# Nanobody substitutions against ribosomal protein uL29

Target, bacterial large ribosomal subunit protein uL29: MKAKELREKSIEELRNSQTELKEQLFKLRFQKATGQIQNPAKIRMVRRDIARLETILAERLKEAE

Starting nanobody (VHH): QVQLVESGGGLVQAGGSLRLSCAASGSTSGILSMGWYRQAPGKQRELVAAIADSGNPNYGDFVKGRFTISRGNAKNTVYLQMNSLSVEDTAVYYCAADKFIGFGLLREYWGQGTQVTVSS

Predicted structure:
Amino acid sequence: MKAKELREKSIEELRNSQTELKEQLFKLRFQKATGQIQNPAKIRMVRRDIARLETILAERLKEAE
Amino acid sequence: QVQLVESGGGLVQAGGSLRLSCAASGSTSGILSMGWYRQAPGKQRELVAAIADSGNPNYGDFVKGRFTISRGNAKNTVYLQMNSLSVEDTAVYYCAADKFIGFGLLREYWGQGTQVTVSS
Repeated sequence: MKAKELREKSIEELRNSQTELKEQLFKLRFQKATGQIQNPAKIRMVRRDIARLETILAERLKEAE
Repeated sequence: QVQLVESGGGLVQAGGSLRLSCAASGSTSGILSMGWYRQAPGKQRELVAAIADSGNPNYGDFVKGRFTISRGNAKNTVYLQMNSLSVEDTAVYYCAADKFIGFGLLREYWGQGTQVTVSS
């Protein structure tokens, strides 16, 4: 997910996306732990998306002060 | 640093129940999930159950509806209710947590384990 797309989202949309990405990561890590994962590289990609989203969200919350 | 402390293990008769507890302390913000693994002598450690920060649980196939993972009100405690126990459930049960530690990285934290012994 590109930073440009994330910066177009509202704070509410960013929080919703954060919840969705964290749920996705949980499912992928469970799949890895049980040997059922089909694409292990997806875990790294989702972690990177979460980190980027949280950076942008933090910037937005400081701007709203 | 996250510290995980298990309790509730012990000796139980087959068909019985136990409730395990795990309390997390220290720097607990950023925990993605908490859960339980078990390891019997001579066997590999296996995932029993995990619960996401959202409250969504997942279970290993061998659980077959006998165990329930839940989260306490403060979200720093998880419970494992184990029902219909059999001798095959005898193992050391470990609490584990996945936590974000910055830069998109996750770290696994582990408790010291609690023994569950099921006798016939």

The site is largely helical. Target F26 and F30 meet binder S33 in CDR1, L47 in the framework, and A50, A52 and N58 in CDR2. Target L25 meets binder L32, F100 and L106, while target E23 accepts hydrogen bonds and target R29 forms salt bridges.

All structures and binding outcomes here are computed rather than measured. Numbering is sequential along each chain, not by an antibody scheme, and residues belong to the binder unless marked as the target's.

## 1. Position 32

Should I worry that L to V at position 32 might wreck binding?

Yes, binding is predicted to worsen. L32 in CDR1 rests against target K22 and L25, and the valine variant cannot be placed reliably. The shorter side chain may fail to reach them.

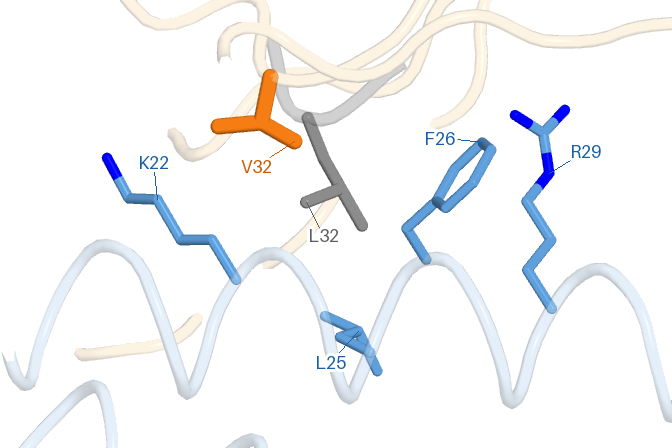
L (gray) to V (orange) at position 32, with target K22, L25, F26 and R29 in blue. Dashes in these pictures mark polar contacts in a single prediction; a bond that most other predictions lack is treated as absent in the text.

## 2. Position 108

Should E to H at position 108 go into affinity maturation?

It is optional, as predicted binding is about the same. E108 in CDR3 forms a salt bridge with target R29, which histidine only grazes. That bridge seems dispensable, though E108 stays for now.

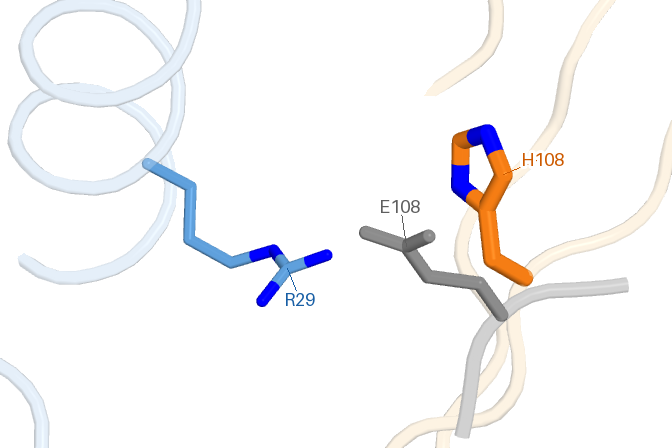
E to H at position 108, with target R29.

## 3. Position 106

Could you tell me whether L to I at position 106 is likely to hurt the interaction?

Yes, it is expected to hurt. L106 in CDR3 lies against target L25 and R29, whereas isoleucine leaves the binding geometry uncertain. Both are hydrophobic, so side-chain shape probably matters.

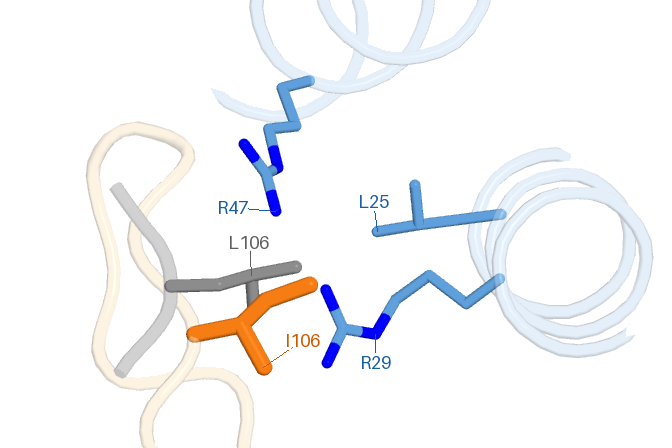
L to I at position 106, with target L25, R29 and R47.

## 4. Position 98

Is there reason to worry about D to R at position 98?

Yes, modelled binding weakens. D98 in CDR3 pairs with target R29, and the variant finds no dependable placement. Reversing the charge plausibly replaces attraction with repulsion.

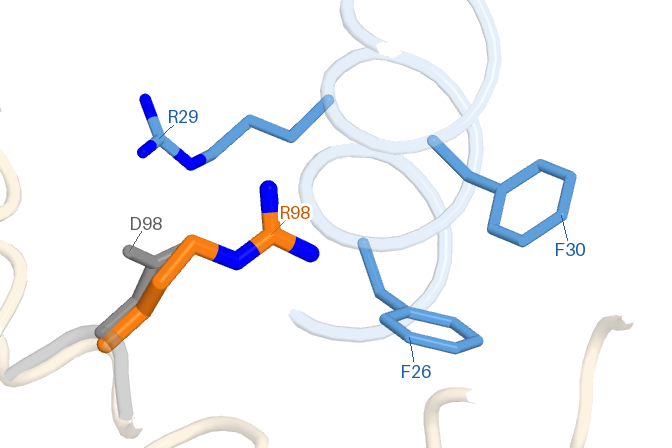
D to R at position 98, overlaid on the earlier pose, with target F26, R29 and F30.

## 5. Position 33

Does S to R at position 33 belong in affinity maturation?

No, it is predicted to undermine binding. S33 in CDR1 sits against target F26, but with arginine the model cannot settle on an arrangement. A long, charged side chain may fit poorly here.

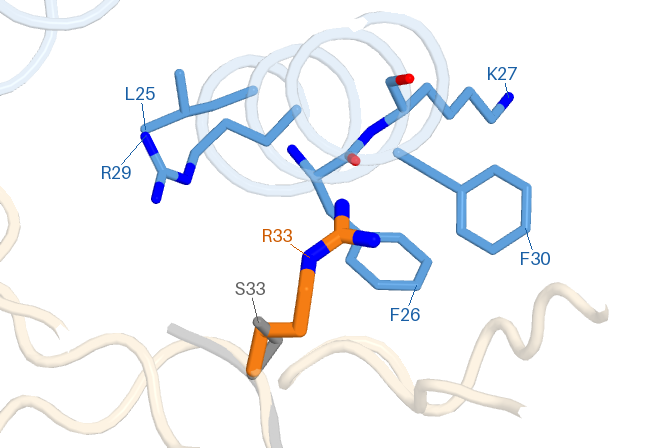
S to R at position 33, overlaid on the earlier pose, with target L25, F26, K27, R29 and F30.

## 6. Position 56

Could you say whether N to L at position 56 would hurt the interaction?

No, it is predicted to help. N56 in CDR2 hydrogen-bonds to target E23, while leucine nestles against target E23, F26 and K27. Covering the ring and the charged residues' carbon stems apparently outweighs the lost bond. L56 is carried forward.

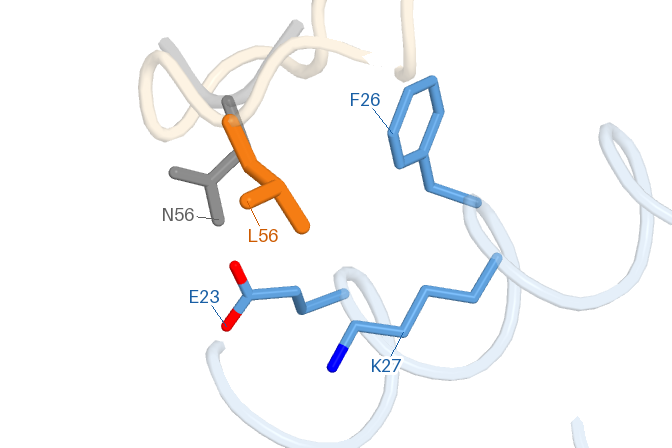
N to L at position 56, with target E23, F26 and K27.

## 7. Position 58

Should I be concerned about N to M at position 58?

No, predicted binding improves greatly. N58 in CDR2 already touches target F26 and F30. Methionine keeps both and adds target K27, and its flexible, nonpolar chain probably suits the rings better than an amide does. M58 joins L56 in the best design so far.

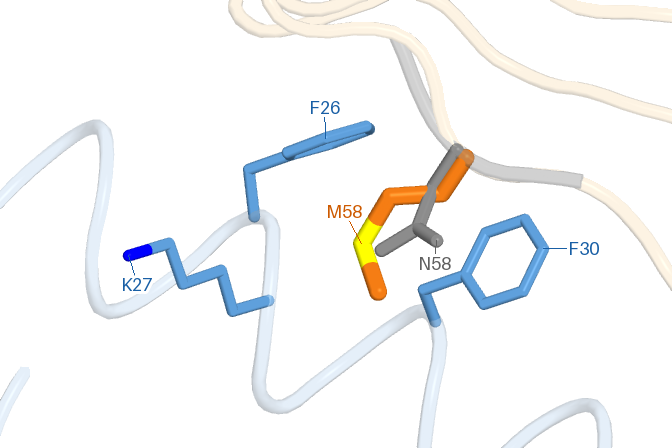
N to M at position 58, with target F26, K27 and F30.

## 8. Position 52

Should affinity maturation include A to S at position 52?

It is optional, since computed binding hardly changes. Serine keeps this CDR2 position's contact with target F26 and adds a hydrogen bond to target E23, which may only repay the cost of shedding water. A52 stays.

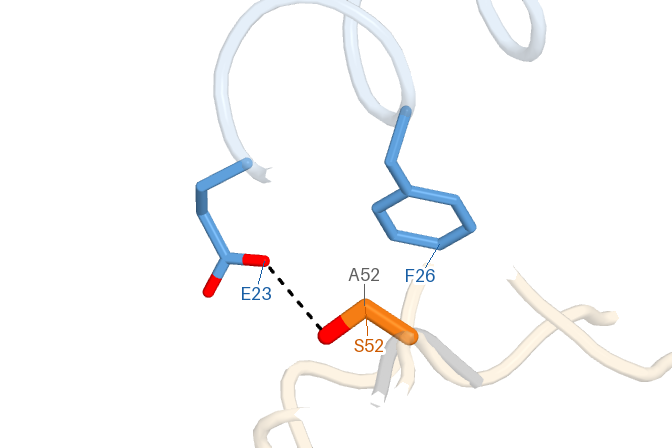
A to S at position 52, with target E23 and F26.

## 9. Position 33

Could you tell me whether S to R at position 33 hurts with L56 and M58 present?

Yes, predicted binding is far worse. Like serine, arginine touches target F26, but it also brings positive charge close to target R29. Repulsion is a likely contributor.

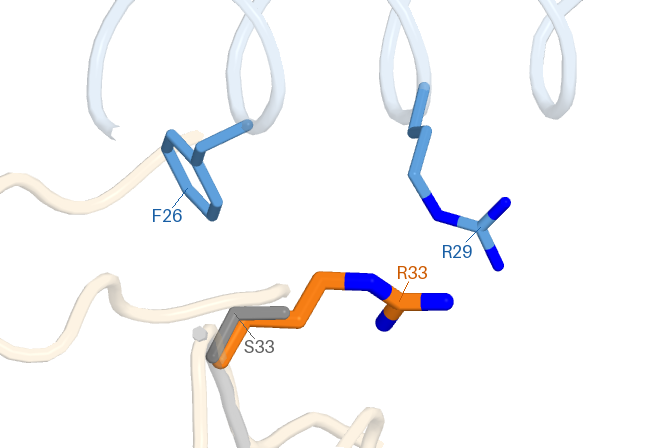
S to R at position 33, with target F26 and R29.

## 10. Position 103

Should I worry that F to G at position 103 might spoil binding?

No, modelled binding stays about level. Either residue at this CDR3 position merely brushes target A51, suggesting that the ring contributes little. F103 is retained.

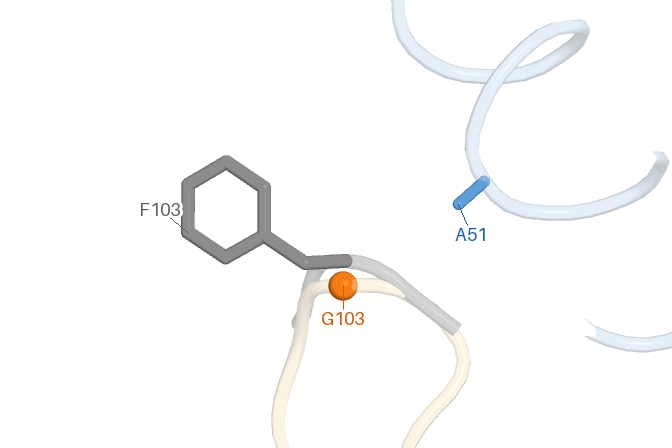
F to G at position 103, with target A51.

## 11. Position 98

Should D to I at position 98 go into affinity maturation?

No, predicted binding falls sharply. Isoleucine touches target F30 but gives up the salt bridge to target R29. L32 also loses target L25, and framework D61 loses its hydrogen bond to target Q36. Together with the arginine variant, this suggests that the acid matters here.

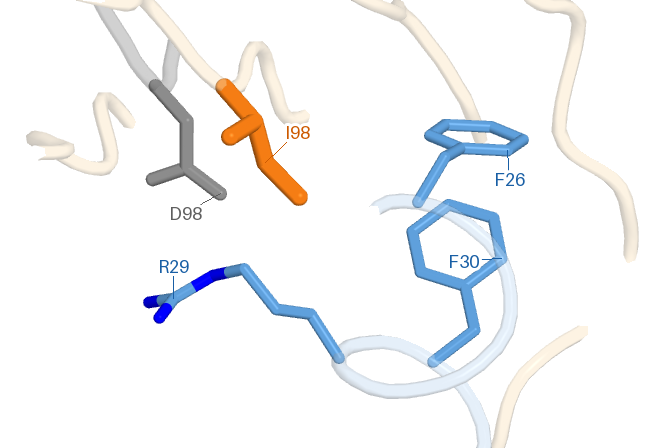
D to I at position 98, with target F26, R29 and F30.

## 12. Position 108

Would you expect E to K at position 108 to hurt the interaction?

No, it is actually predicted to help. A salt bridge with target R29 gives way to a positive charge near that arginine, so the contacts do not explain the gain. K108 joins L56 and M58 in the best design so far.

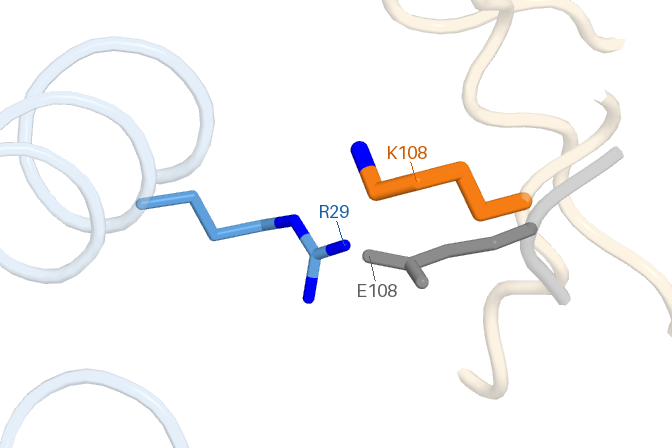
E to K at position 108, with target R29.

## 13. Position 104

Is G to I at position 104 cause for concern?

No, it leaves predicted binding much as it is. This CDR3 position keeps its backbone hydrogen bond to target R47. Isoleucine adds contact with target A51, and F103 settles against target A51, E54 and T55. Extra contact here seems to count for little, and G104 stays.

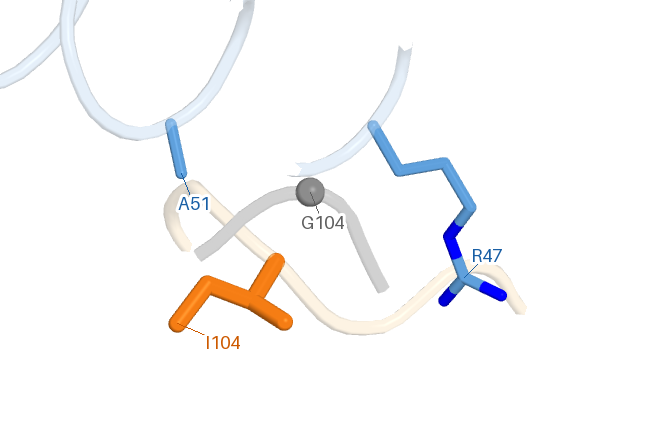
G to I at position 104, with target R47 and A51.

## 14. Position 56

Does L to Y at position 56 belong in affinity maturation?

It is optional, with similar binding expected. Both residues lie against target E23, F26 and K27, so leucine may already cover the useful surface. L56 stays.

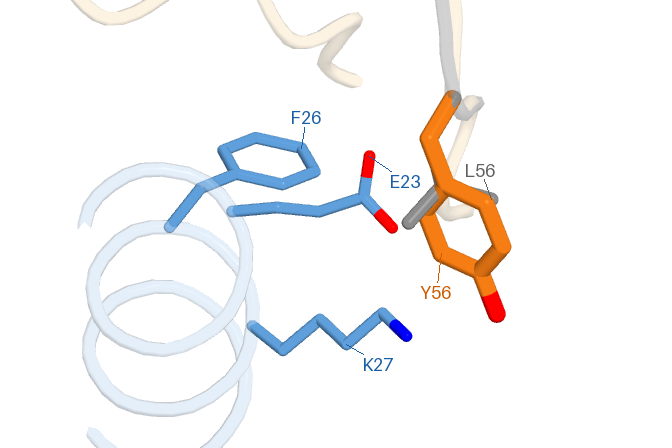
L to Y at position 56, with target E23, F26 and K27.

## 15. Position 106

Could you let me know whether L to D at position 106 is likely to hurt?

Yes, the predicted loss is large. Aspartate trades packing against target L25 and R29 for salt bridges to target R29 and R47. F103 gains a backbone hydrogen bond to target E54, while L32 loses target F26. The new polar contacts apparently cannot replace leucine's nonpolar fit.

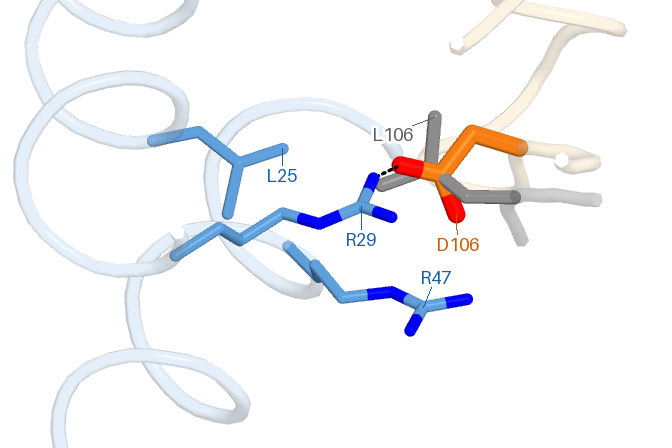
L to D at position 106, with target L25, R29 and R47.

## 16. Position 50

Should I worry about A to F at position 50?

Yes, binding is predicted to worsen. Phenylalanine touches target F26 and F30 just as alanine does, but L47 loses contact with target T34. The added bulk may nudge the surfaces apart.

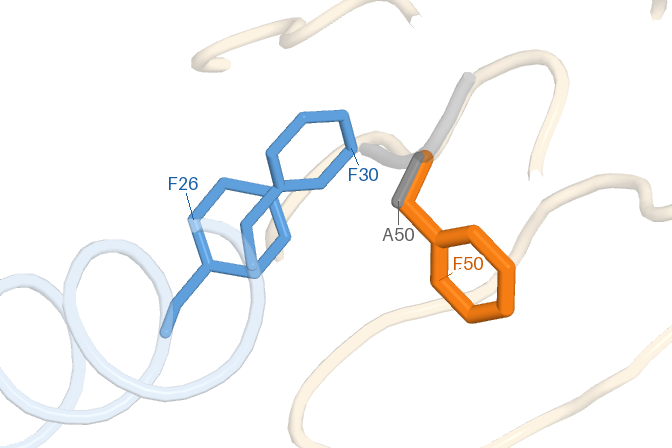
A to F at position 50, with target F26 and F30.

## 17. Position 32

Should affinity maturation include L to Y at position 32?

No, computed binding declines. Tyrosine keeps leucine's contacts with target L25 and F26 but loses target K22. It hydrogen-bonds to target R29, and L106 gains contact with target R47. Since valine also fares worse, leucine's size and shape seem to suit this spot.

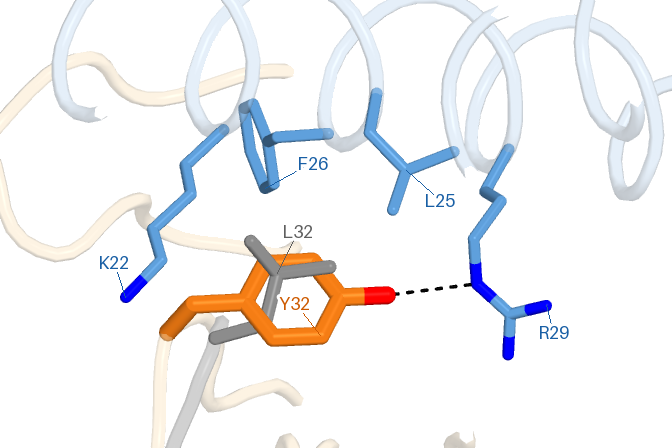
L to Y at position 32, with target K22, L25, F26 and R29.

## 18. Position 50

Could you say whether A to I at position 50 would hurt the interaction?

Yes, it is expected to hurt. Contact with target F26 and F30 persists, but L47 loses target T34, L56 loses target K27, and D61 loses its hydrogen bond to target Q36. As with phenylalanine, crowding is a plausible cause. A50 stays.

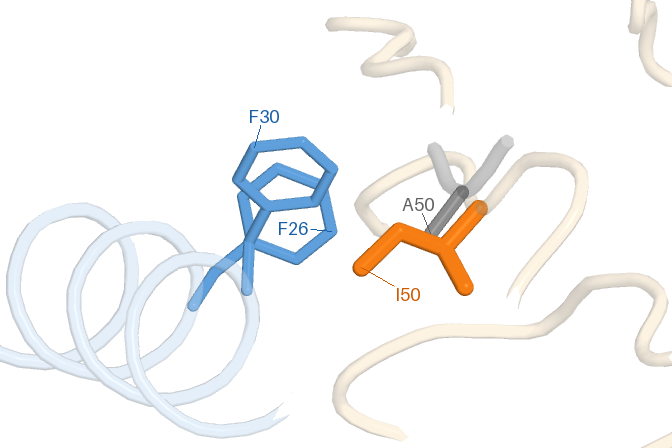
A to I at position 50, with target F26 and F30.

## What uL29 wants from a binder

The best design overall combines N to L at position 56, N to M at position 58 and E to K at position 108. It is predicted to bind far better than the start, with a confidently modelled interface.

Final nanobody: QVQLVESGGGLVQAGGSLRLSCAASGSTSGILSMGWYRQAPGKQRELVAAIADSGLPMYGDFVKGRFTISRGNAKNTVYLQMNSLSVEDTAVYYCAADKFIGFGLLRKYWGQGTQVTVSS

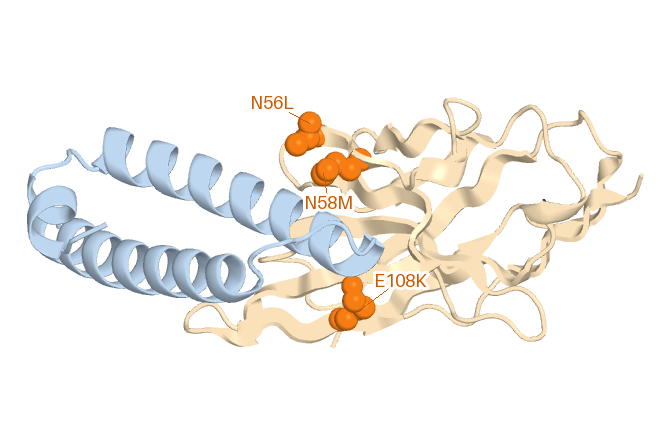
The final complex, with the target pale blue, the binder pale orange and side chains that differ from the start as orange spheres.

The predictions favor nonpolar coverage around target F26, K27 and F30, using methionine at binder position 58 and leucine or tyrosine at 56. They favor leucine at both 32 and 106, against target L25, and aspartate at 98 to pair with target R29. Position 108 needs no acid and does better with lysine, for reasons the contacts leave open.

Beside target F26, the predictions favor small residues: serine at 33, alanine at 50, and either at 52. They argue against bulk at 50, arginine at 33 or 98, and trading leucine's packing at 106 for salt bridges. The substitutions tried at 103 and 104 make little predicted difference, so added contacts alone are a poor reason to keep a change.